The target is lipoate--protein ligase from a Thorarchaeota archaeon.

Target sequence: MRHNAVEFPEVGIVHKSSYKVPGGKLIKVSLEVEDRQISRILITGDFFIHPESTLPEIEENLIGCTLDKDEITEVIQSSLDARNAYPVGFTASDMAHAILKAFD

Starting nanobody binder, numbered sequentially along its chain: EVQLQESGGGLVQAGGSLRLSCAASGSISGISVLGWYRQAPGKQREVVAVIFRNGTKIYVDSVKGRFTISRDNAKNTVYLQMNSLKPEDTAVYYCNVRYYRDEDYDEWGKGTLVTVSS

Every structure and every effect on binding described here comes from computation, not experiment.

## Position 59

Does Tyr59 to Thr hurt the binder's binding? No, predicted binding is essentially unchanged. This CDR2 residue hydrogen-bonds to target Arg83 through its backbone, which Thr does equally well, so the ring appears dispensable. The starting design remains the parent sequence.

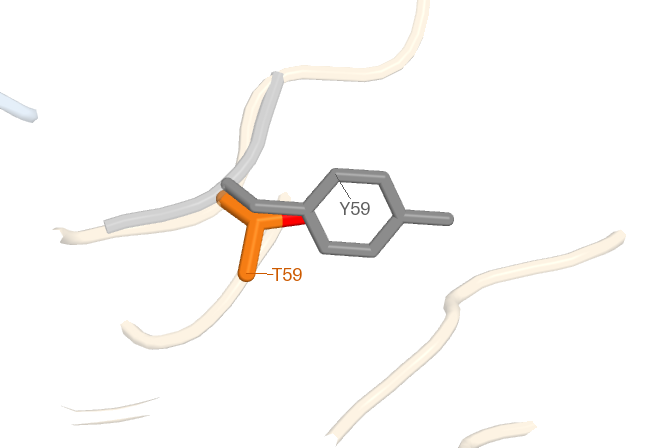
Tyr59 to Thr, with the old side chain gray and the new one orange; target residues, blue in these close-ups, are too distant to appear here. Dashes in these pictures mark polar contacts in a single prediction; the discussion ignores those that don't recur across predictions.

## Positions 56, 57 and 100

How does binding shift, if at all, with Thr56 to Glu, Lys57 to Gln and Tyr100 to Lys? The prediction shifts downward. In the parent's CDR2, Thr56 hydrogen-bonds to the backbone of target Asn61, which Lys57 grazes. In CDR3, Tyr100 lies against target Asp70, Glu71 and Glu74. The variant cannot be placed reliably, so its contacts are unknown and no single edit can be blamed. All are dropped.

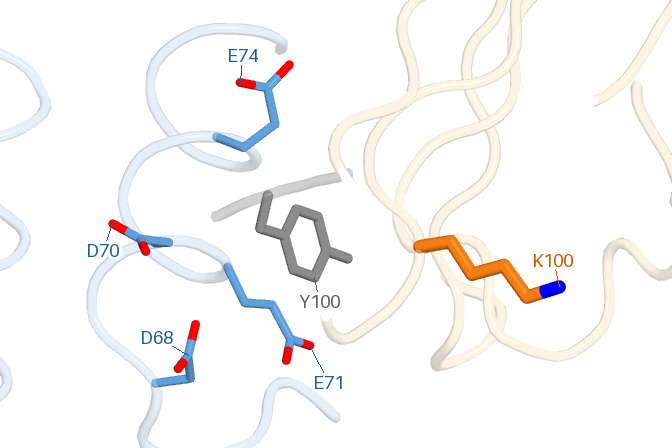
Tyr100 to Lys, overlaid on the parent's pose, near target Asp70, Glu71 and Glu74.

## Position 56

Relative to the parent sequence, would Thr56 to Ile be expected to raise or lower binding? Raise it, most likely. Ile gives up the hydrogen bond to target Asn61 and rests against target Cys65, suggesting that this spot suits a nonpolar side chain. The gain comes even though binder Ile58 loses contact with target Ser79 and binder Tyr59 loses its bond to Arg83. This variant becomes the parent sequence.

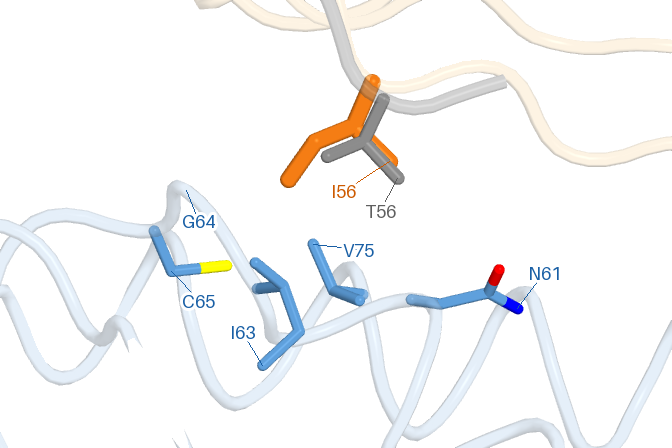
Thr56 to Ile, with target Asn61, Gly64, Cys65 and Val75.

## Positions 50, 54 and 98

Would you expect Val50 to Met, Asn54 to Leu and Arg98 to Lys to loosen the binder's hold? Yes, the modelled hold loosens greatly. In the parent's CDR2, Val50 skims target Ser78, while Asn54 hydrogen-bonds to target Glu71 and the Gly64 backbone. Arg98, in CDR3, forms a salt bridge with target Glu74. Leu cannot make those side-chain hydrogen bonds, and Lys has less reach than Arg. Either could matter, but no dependable pose emerges. The parent stays.

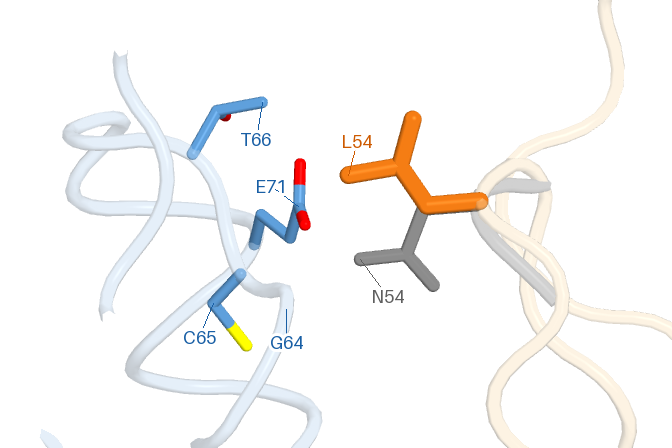
Asn54 to Leu, overlaid on the parent's pose, near target Gly64 and Glu71.

## Positions 52, 54 and 100

Do Phe52 to Leu, Asn54 to Ala and Tyr100 to Phe hurt binding? Yes, they are predicted to hurt it. Phe52, in CDR2, covers target Glu74, Val75 and Ser78, whereas Leu reaches only Glu74. Ala54 loses both of Asn's hydrogen bonds and only brushes target Glu71. Phe100 keeps Tyr's contacts, so the CDR2 edits are the likelier causes. None is kept.

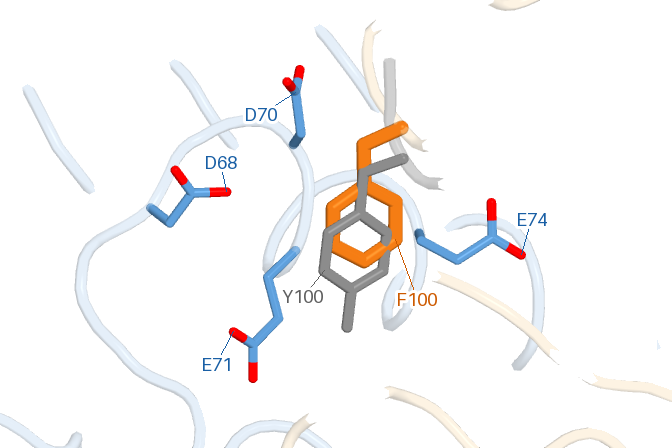
Tyr100 to Phe, with target Asp70, Glu71 and Glu74.

## Position 56 again

Which way does binding move with Ile56 to Glu? It shifts sharply downward in the prediction. Ile's contact with target Cys65 gives way to a complex too uncertain to read. A carboxylate is probably costly to bury where a nonpolar side chain does well, which may also bear on the earlier variant containing Glu56. Ile stays.

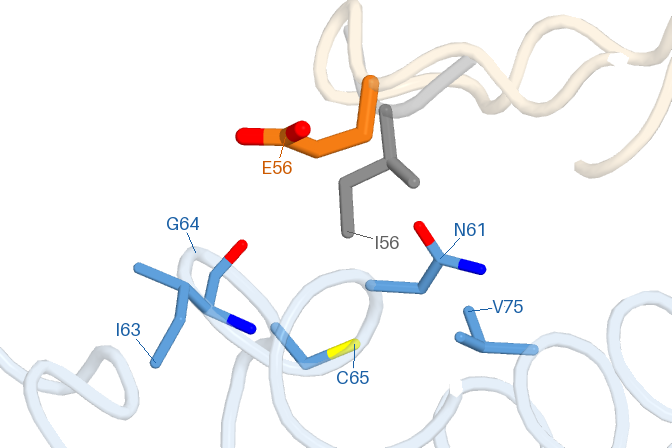
Ile56 to Glu, overlaid on the parent's pose, near target Asn61, Cys65 and Val75.

## Position 54

Would Asn54 to Ser be expected to raise or lower binding? Raise it, most likely, and by a lot. Ser keeps the hydrogen bond to target Glu71 and gives up the one to the Gly64 backbone. Fewer bonds alone do not explain a gain, but a smaller donor may fit more comfortably. The Leu and Ala tried here offer no side-chain donor. Ser54 enters the parent sequence.

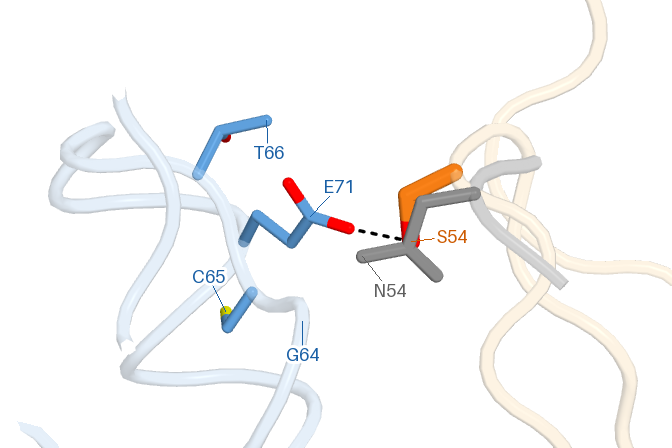
Asn54 to Ser, with target Gly64, Cys65, Thr66 and Glu71.

## Positions 53, 57 and 100

Would you expect Arg53 to Lys, Lys57 to Thr and Tyr100 to Leu to loosen the hold? No, the computed hold is about the same. Position 53, in CDR2, has no lasting target contact either way, and position 57 still just grazes target Asn61. Leu100 retains target Asp70 and Glu74 but not Glu71. Binder Arg101 also loses its salt bridge to Asp70, without evident net cost. The parent stays.

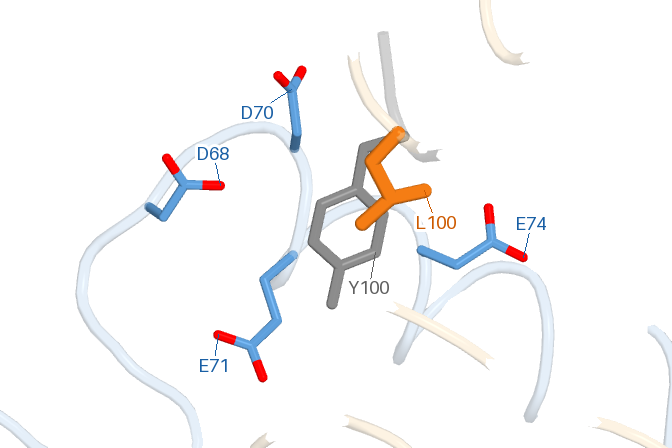
Tyr100 to Leu within the combined variant, with target Asp70, Glu71 and Glu74.

## Position 100

Does Tyr100 to Leu alone hurt binding? No, modelled binding is essentially unchanged. Leu again lies against target Asp70 and Glu74 and lets go of Glu71, so neither the ring nor its hydroxyl seems necessary. With no gain, Tyr stays in the parent.

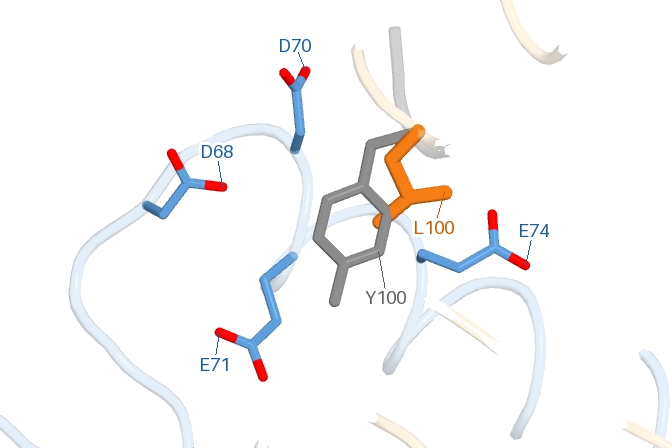
Tyr100 to Leu alone, with target Asp70, Glu71 and Glu74.

## Positions 33, 56 and 58

How does binding respond to Val33 to His, Ile56 to Tyr and Ile58 to Thr? The prediction shifts far downward. Val33, in CDR1, skims target Glu74. The parent's CDR2 isoleucines share target Val75, with Ile56 also meeting Gly64 and Cys65, and Ile58 meeting Asn61 and Ser78. Enlarging one and shrinking the other may spoil this nonpolar patch, but the variant's placement is too uncertain to tell. The edits are discarded.

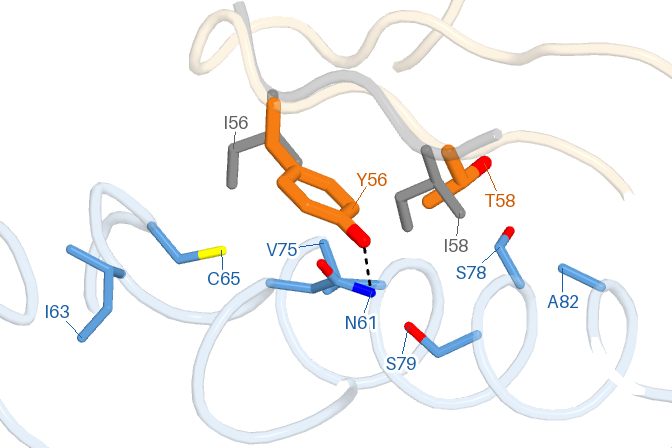
Ile56 to Tyr and Ile58 to Thr, with target Asn61, Cys65, Val75 and Ser78.

## Positions 30, 57 and 101

Relative to the parent, would Gly30 to Ser, Lys57 to Ile and Arg101 to Gly be expected to raise or lower binding? Raise it, most likely. Position 30, in CDR1, makes no stable target contact, and position 57 still only brushes target Asn61. In CDR3, Arg101's packing and salt bridge with target Asp70 give way to a backbone hydrogen bond from Gly. Glycine's flexibility may allow that approach, though its share of the gain is not isolated. All three edits carry forward.

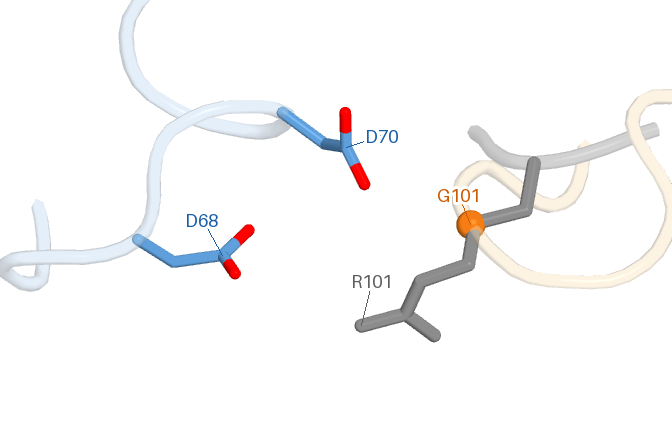
Arg101 to Gly, with target Asp68 and Asp70.

## Positions 54, 58 and 98

Would you expect Ser54 to Ala, Ile58 to Leu and Arg98 to Tyr to loosen the hold? Yes, the predicted hold loosens markedly. Ala removes the hydroxyl that bonds to target Glu71, Tyr removes the charge that pairs with target Glu74, and Leu reshapes the side chain facing target Asn61, Val75 and Ser78. Any could contribute, and no trustworthy pose is found. The parent stays.

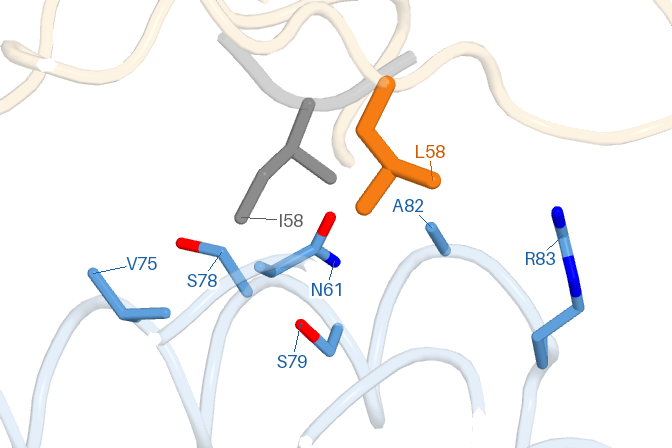
Ile58 to Leu, with target Asn61, Val75, Ser78 and Ser79.

## Position 106

Does Asp106 to Glu hurt binding? No, computed binding is essentially unchanged. This CDR3 edit preserves the charge, and neither residue engages the target consistently. Asp is retained.

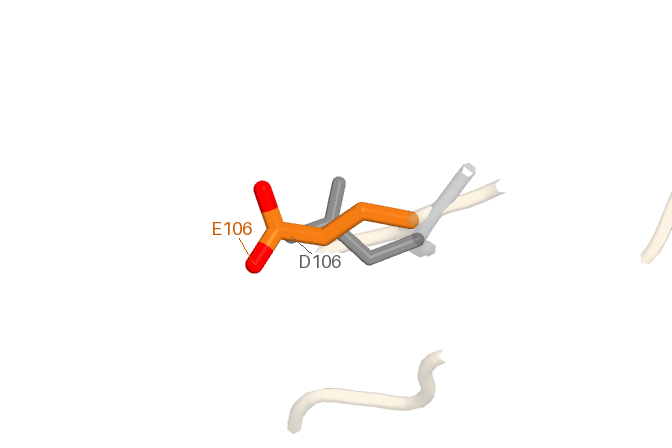
Asp106 to Glu, with no target residue near enough to draw.

## Positions 31, 100 and 104

What happens to binding with Ile31 to Phe, Tyr100 to Leu and Asp104 to Gly? It is predicted to shift upward. Position 31 in CDR1 and position 104 in CDR3 have no regular target contact before or after. Leu100 keeps target Asp70 and Glu74 and drops Glu71, as it did when it made no difference alone. The contacts do not explain the gain, although loop shape or less negative charge near an acidic surface might. This variant becomes the parent sequence.

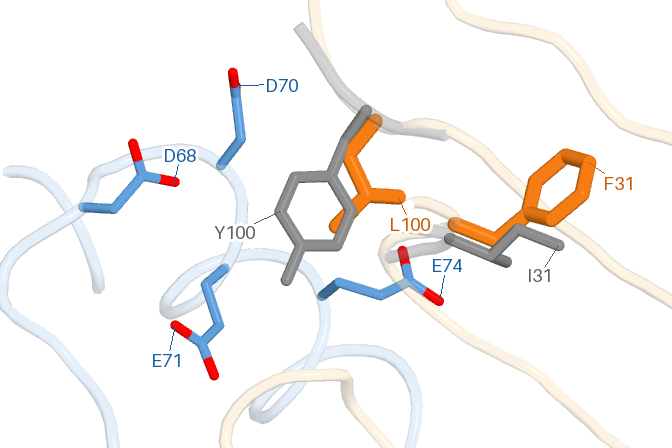
Tyr100 to Leu and Ile31 to Phe, with target Asp70, Glu71 and Glu74.

## Position 58

Would Ile58 to Thr alone be expected to raise or lower binding? Lower it, most likely, and steeply. Ile sits against target Asn61, Val75 and Ser78, while the Thr variant finds no reliable placement. Thr is similarly branched but smaller and polar, so it probably leaves this surface poorly covered. Ile stays.

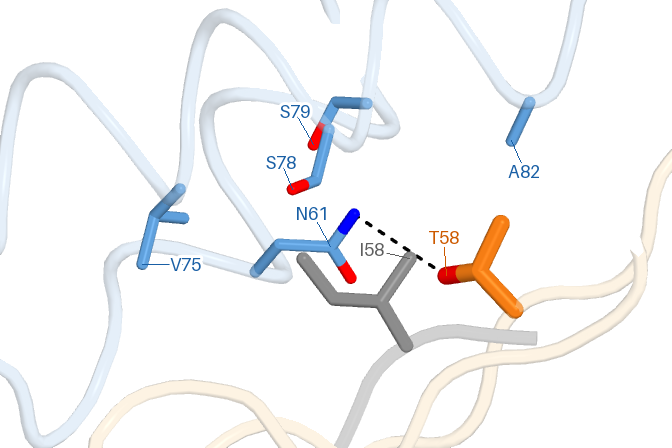
Ile58 to Thr, with target Asn61, Val75 and Ser78.

## Position 58 again

Would you expect Ile58 to Phe to loosen the hold? Yes, the modelled hold loosens greatly, and the variant's contacts cannot be established. Phe is nonpolar too, but its ring may be too bulky for the space by target Asn61, Val75 and Ser78. Taken with Thr, this suggests that size and shape matter as well as hydrophobicity. The parent stays.

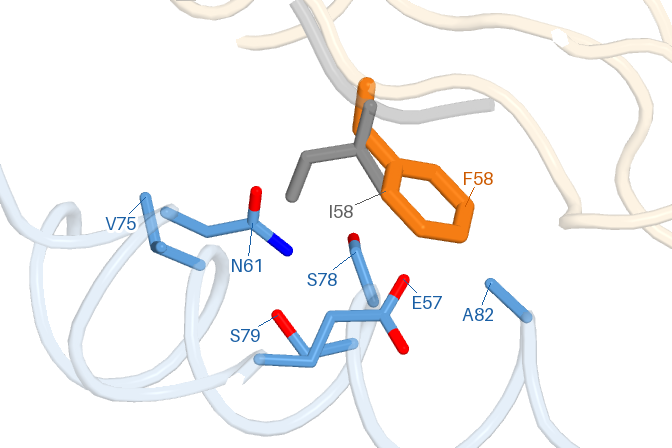
Ile58 to Phe, overlaid on the parent's pose, near target Asn61, Val75 and Ser78.

## What the target wants

The best design is the last parent sequence, with a confidently modelled interface and far better predicted binding than the start. It carries Ser30, Phe31, Ser54, Ile56, Ile57, Leu100, Gly101 and Gly104.

Final sequence: EVQLQESGGGLVQAGGSLRLSCAASGSISSFSVLGWYRQAPGKQREVVAVIFRSGIIIYVDSVKGRFTISRDNAKNTVYLQMNSLKPEDTAVYYCNVRYLGDEGYDEWGKGTLVTVSS

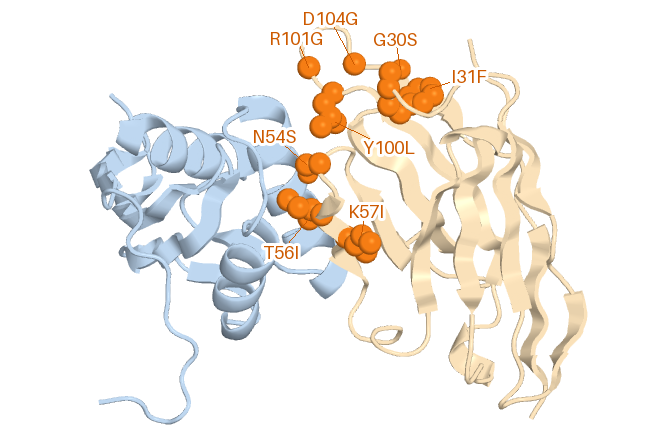
The final complex, with the target pale blue, the binder pale orange and side chains that differ from the start as orange spheres.

The predictions favor a nonpolar CDR2 core: binder Ile56 against target Gly64 and Cys65, Ile58 against Asn61, Val75 and Ser78, and Phe52 over Glu74 and Val75. Beside it, they favor a small hydrogen-bond donor, Ser54, facing target Glu71. Binder Arg98 pairs with target Glu74 and, like Phe52, seems worth keeping, though both were edited only in combinations. Position 100 accepts Tyr or Leu against target Asp70 and Glu74, and position 101 does not need its charge.

The unedited framework completes the interface. Binder Val47 and Val60 meet target Ala82, while binder Asp61 and Lys64 form salt bridges with target Arg83 and Glu57, respectively.

The predictions argue most clearly against Glu at binder position 56 and against Thr or Phe at 58. Less directly, they discourage removing the donor at 54.